The surface that the binder covers is a patch of helices and loops, with nonpolar side chains lying among charged ones, on the xylose import ATP-binding protein XylG from the Terrabacteria group. The binder is a 63-residue minibinder. Every structure and outcome here comes from computation, and none from an assay.

Target sequence: MNINVRAGEVVGLAGLVGAGRTELAMSVFGQAYGDAITGKTFIGGTEVDISTIPKAIEQGVAYVPEDRKELGLVMIQNIKENTTIAKLKKISNMSVINEHEENVAAEHFRKRLNTKTPTILQKVGNLSGGNQQKVVLSKWLFTDPRVLLLDEPTRGIDVGAKHEIYTIINSLAAQGMACLLISSEMPEIIGMCDRIYVMSEGKITAELSGQTATQEEIMRNILNN

Starting binder: MTKEEKIQLLKDQFKFLLKRPEESSGGEETSDSDKRVLFRHAINYVGADELYDEFDELFEKFK

The binder's second helix lies across the patch, flanked by contacts from its first and third helices and a loop. Each candidate is made from the baseline, the best design so far, and compared with it.

## Candidate 1: E29→K

Per the model, E29→K probably lowers affinity for the target. The binder's loop glutamate only grazes target I76, and the lysine variant cannot be placed reliably. So light a contact does not explain the loss.

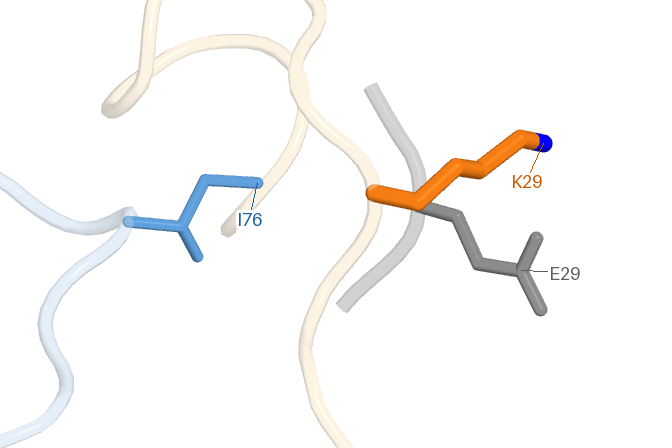
E29→K near target I76, overlaid on the baseline pose, with the old side chain gray, the new one orange and target residues blue. Here and below, any dashes link polar atoms that lie close in one sampled model; the text counts only contacts that most of the models share.

## Candidate 2: H41→F

With H41→F, predicted affinity falls. In the second helix, H41 rests against target I85, A86 and K139 and hydrogen-bonds to K139. The variant's pose is uncertain, but phenylalanine cannot make that bond, which suggests that a ring alone is insufficient.

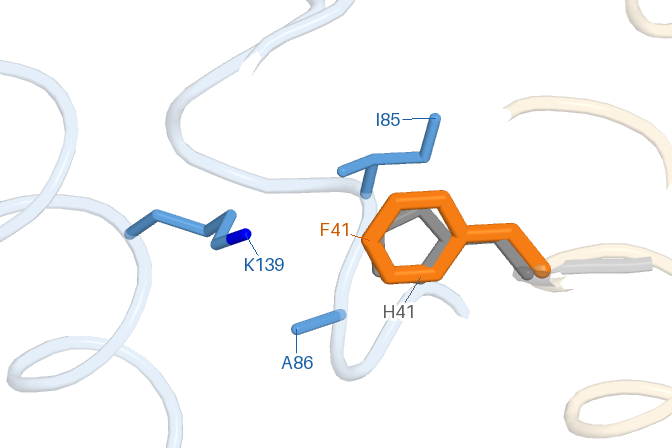
H41→F beside target I85, A86 and K139.

## Candidate 3: V37→W

The predicted consequence of V37→W is greatly weakened binding. This second-helix valine nestles against target loop residues L71, L73 and V74. Tryptophan yields no dependable pose, probably because it is too bulky for the space.

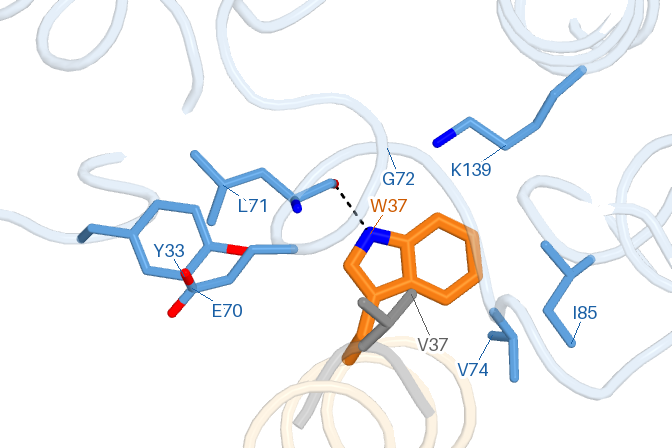
V37→W among target residues including L71, G72 and V74.

## Candidate 4: E28→I

As for E28→I, the binder is expected to hold the target more loosely. From the binder's loop, E28 touches target I76 and forms a salt bridge with K123. Isoleucine might suit I76 but cannot pair with a lysine, a plausible cost, although its placement is unresolved.

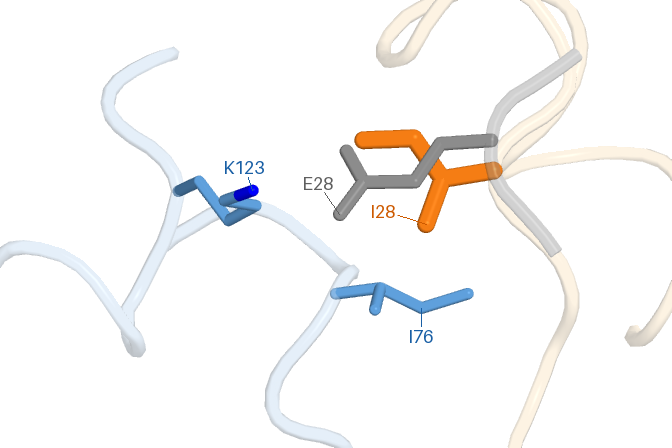
E28→I with target I76 and K123.

## Candidate 5: V37→A

The model suggests that V37→A lowers affinity, and it finds no trustworthy pose. Alanine presumably leaves a gap against target L71, L73 and V74. Together with the tryptophan result, this points to a site suited to a side chain of about valine's size.

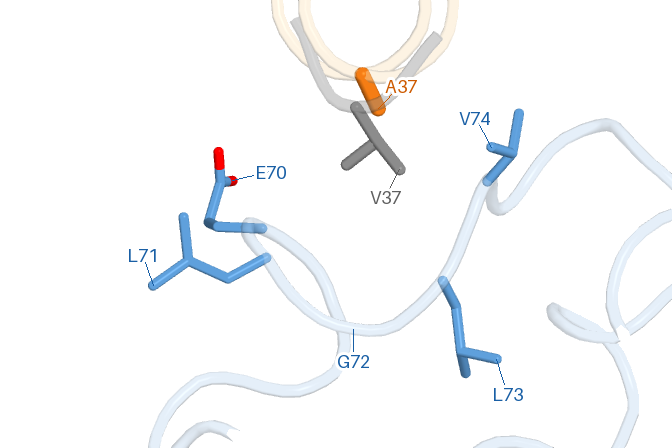
V37→A against the target loop from E70 to V74.

## Candidate 6: E22→Y

With E22→Y, computed affinity stays about where it was. In the first helix, E22 contacts target K80, E81 and L121, pairing with K80 but lying near the like charges of E99 and E102. Tyrosine makes no lasting contact. Binder R20 gains a salt bridge to target E81 and binder P21 meets I76 and Q77, while binder L17 loses its backbone hydrogen bond to Q77. These changes may offset one another, and the baseline stands.

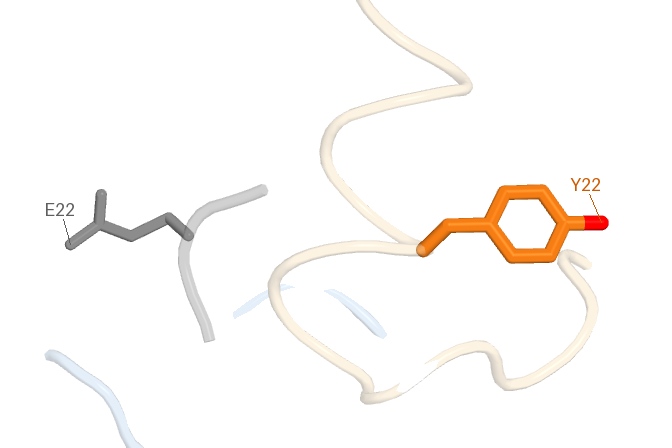
E22→Y, with the old binder overlaid on the new pose and no target residue close enough to draw.

## Candidate 7: S33→F

S33→F has the predicted consequence of much weaker binding. In the second helix, the small S33 hydrogen-bonds to the backbone of target K69. Phenylalanine lacks the hydroxyl and may crowd the target loop, though the model cannot settle on a pose.

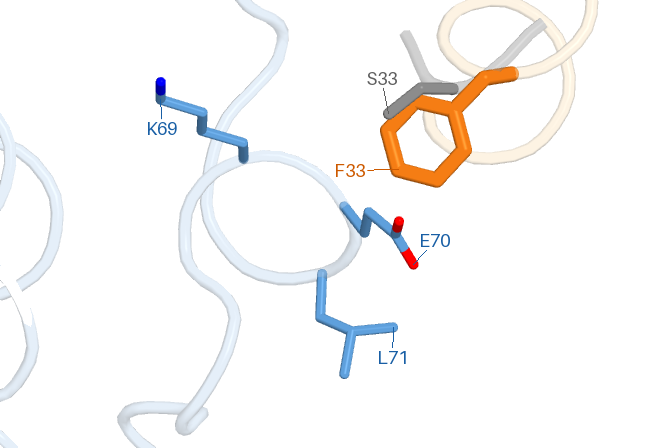
S33→F next to target K69, E70 and L71.

## Candidate 8: E22→L

Carrying E22→L, the binder is predicted to bind about as well as the baseline and does not replace it. Like tyrosine, leucine gives up the glutamate's contacts, with the same shifts at binder L17, R20 and P21. The salt bridge to target K80 appears dispensable, perhaps because nearby acidic residues cancel its benefit.

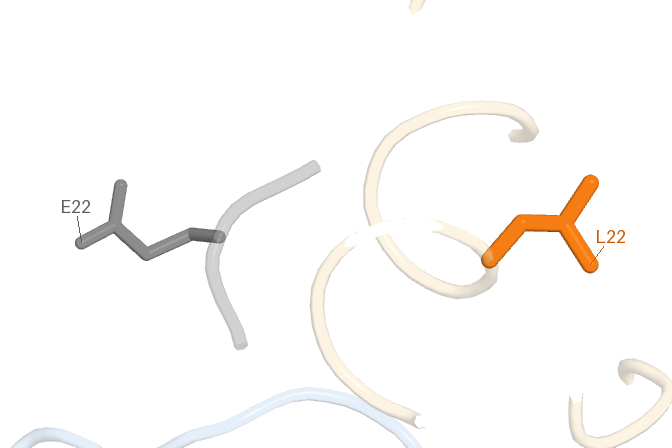
E22→L, with the old binder overlaid on the new pose and no target residue within drawing range.

## Candidate 9: D49→L

According to the model, D49→L probably reduces affinity. In the third helix, D49 lies against target T52 and P54 and hydrogen-bonds to T52. The leucine variant has no reliable pose, and loss of the polar group is one possible reason.

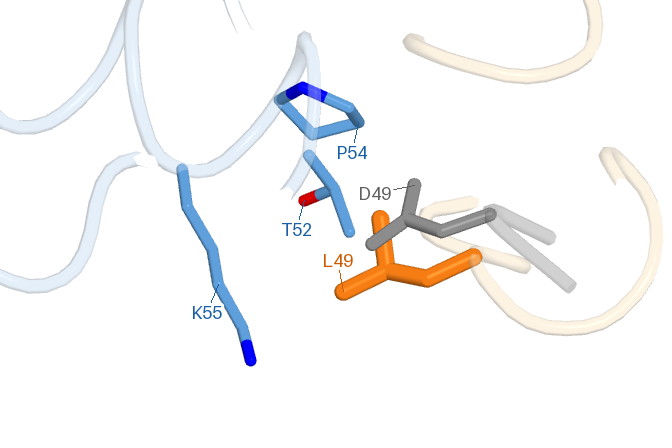
D49→L near target T52, P54 and K55.

## Candidate 10: Y52→I

With Y52→I, modelled affinity drops. The binder's third-helix tyrosine leans on target I53. The shorter, branched isoleucine may not reach as well as the ring does, but its position remains uncertain.

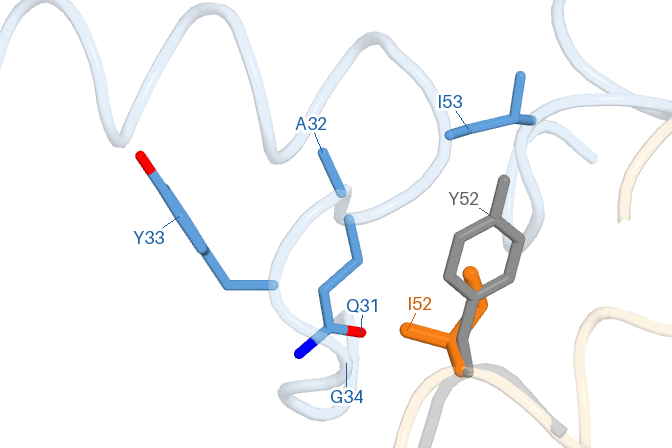
Y52→I overlaid on the baseline pose, near target Q31, Y33 and I53.

## Candidate 11: P21→A and E23→M

The expected consequence of P21→A with E23→M is strengthened binding. In the first helix, A21 meets target Q77 where proline had no consistent contact, while M23 gives up the glutamate's contact with target L121. Binder S24 now hydrogen-bonds to target E81 and binder S25 touches I76, although the L17 bond to target Q77 and the N44 contact with target I53 are lost. Removing proline may let the helix settle differently, but neither mutation is tested alone. Both enter the baseline.

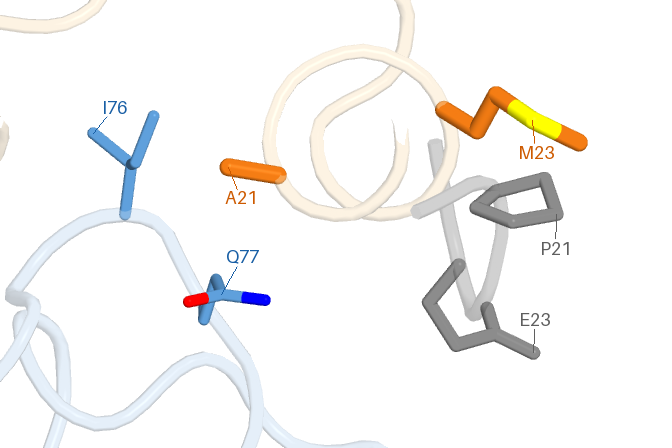
P21→A and E23→M near target I76 and Q77, with the old binder overlaid on the new pose.

## Candidate 12: R20→M

In the case of R20→M, predicted binding is far looser. From the first helix, R20 lies against target E81 and I97 and forms a salt bridge with E102. Methionine is long but uncharged, and the variant cannot be positioned with confidence, which suggests that the charge matters.

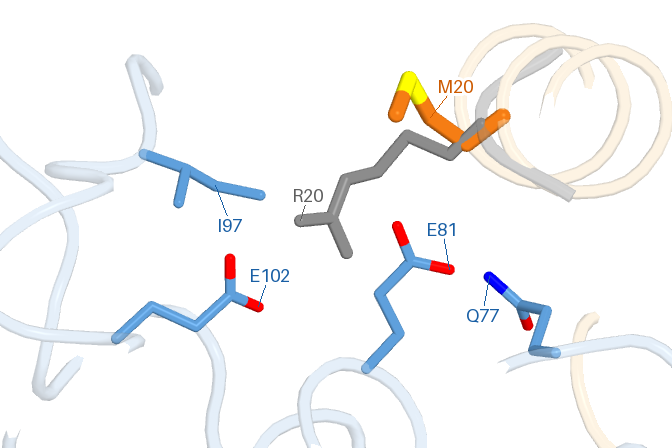
R20→M overlaid on the baseline pose, with target Q77, E81, I97 and E102.

## Candidate 13: R20→H and H41→S

Per the model, R20→H with H41→S probably lowers affinity sharply, and no convincing pose emerges. Histidine is shorter than arginine and mostly neutral, a poor partner for target E102, while serine offers little surface to target I85, A86 and K139. The loss cannot be apportioned between them.

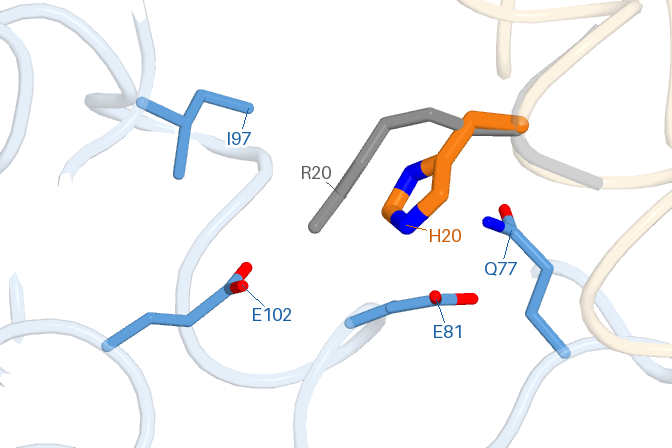
R20→H overlaid on the baseline pose, near target E81, I97 and E102.

## Candidate 14: R40→F

With R40→F, predicted affinity rises. The arginine, in the second helix, has no persistent target contact, whereas phenylalanine packs against target F29, I53 and W140. Covering these nonpolar side chains likely explains the gain. Binder H41 also reaches target W140 and binder Y52 reaches P54, while binder S33 loses a hydrogen bond to E70. The mutation is carried forward.

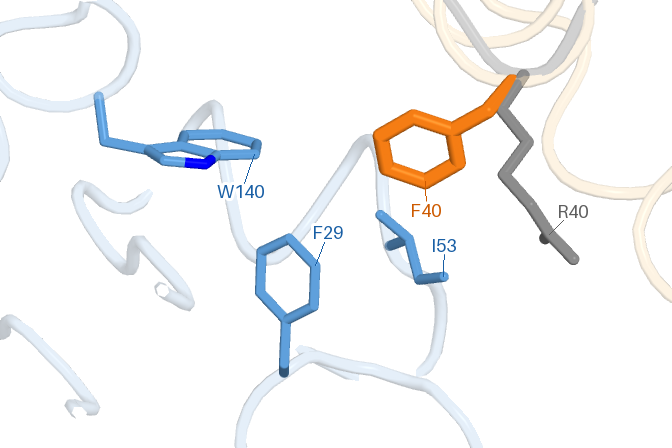
R40→F with target F29, I53 and W140.

## Candidate 15: N44→L

The computed consequence of N44→L is stronger binding. One helical turn beyond F40, asparagine only brushes target I53, P54 and I57. Leucine sits against P54 and I57, probably a better match for these nonpolar residues. Binder Y52 trades its contact with target P54 for a hydrogen bond to E70, binder H41 leaves W140, and binder D49 loses its bond to T52. L44 joins the baseline.

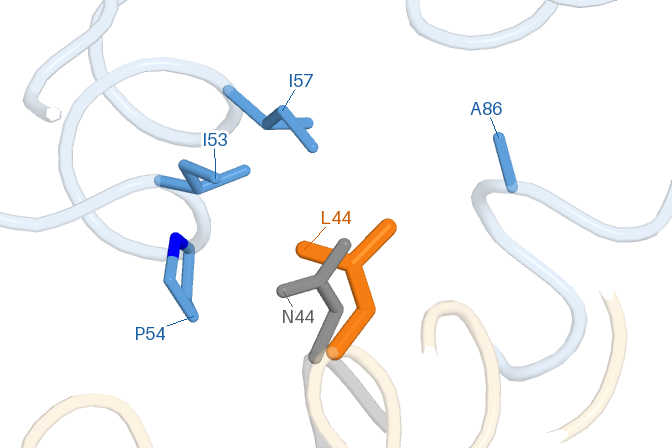
N44→L beside target I53, P54, I57 and A86.

## Candidate 16: R20→I

As for R20→I, the binder is expected to hold the target much more loosely, and its pose is unresolved. Isoleucine could suit target I97 but cannot form the salt bridge to E102. As with methionine, nonpolar bulk seems no substitute for a long, positive side chain.

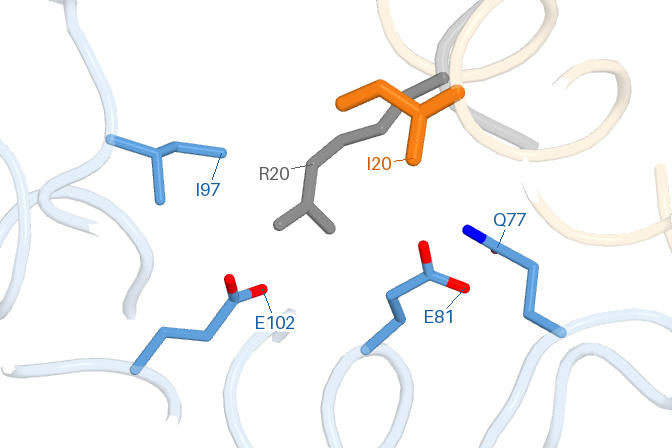
R20→I overlaid on the baseline pose, with target Q77, E81, I97 and E102.

## Candidate 17: E29→D and F40→D

The model indicates that E29→D with F40→D probably lowers affinity. Binder position 29 skims target I76 with either residue. F40, which in this baseline rests on target I53, E70 and L71, gives way to an aspartate that scarcely reaches target Y33. Binder R36 loses its salt bridge to target E70, and binder V37 loses contact with E70 and G72. Replacing the ring with a negative charge is the likelier cause, though the pairing prevents firm attribution.

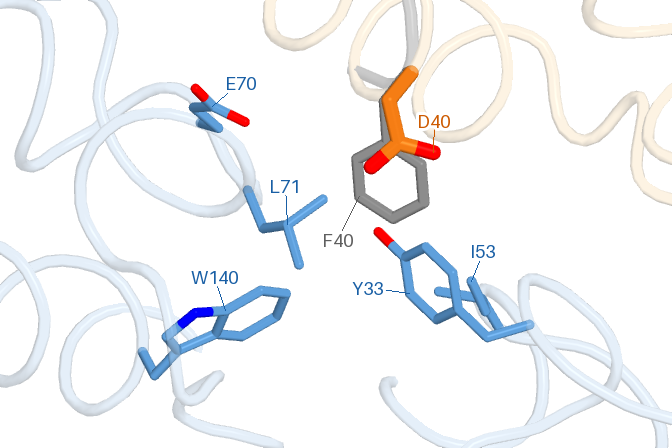
F40→D among target Y33, I53, E70, L71 and W140.

## What the target asks of a binder

The best design is candidate 15, which carries P21→A, E23→M, R40→F and N44→L. Its interface is modelled with confidence, and it is predicted to bind far better than the starting binder.

Final binder: MTKEEKIQLLKDQFKFLLKRAEMSSGGEETSDSDKRVLFFHAILYVGADELYDEFDELFEKFK

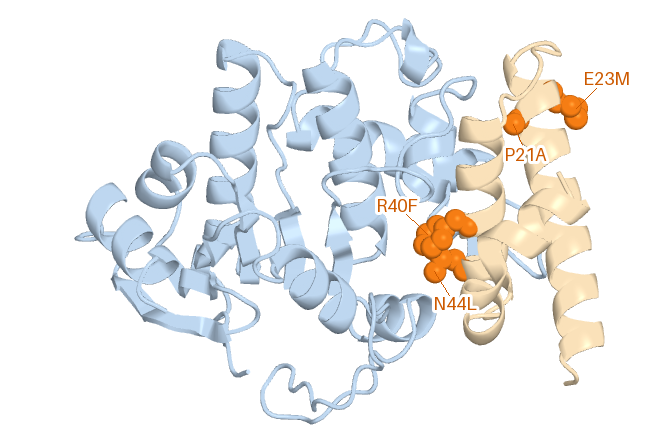
The final complex, with the target pale blue, the binder pale orange and side chains that differ from the start as orange spheres.

The predictions favor a second helix that presents a valine-sized residue at 37 to target L73 and V74, an aromatic ring at 40 to I53 and L71, and leucine at 44 to P54 and I57. Around these, they favor polar partners: binder R20 for target E102, binder E28 for K123 and binder H41 for K139. They also favor keeping the binder's E29, S33, D49 and Y52, and adopting A21 and M23 as a pair. Position 22 tolerates both tyrosine and leucine.

The changes to avoid, on these predictions, are large rings at binder positions 33 and 37, alanine at 37, lysine at 29, nonpolar replacements at 20, 28, 41 and 49, isoleucine at 52 and probably an acid at 40. Added hydrophobicity appears to help where a loosely engaged side chain faces nonpolar target surface, and usually to hurt where it displaces a salt bridge or hydrogen bond.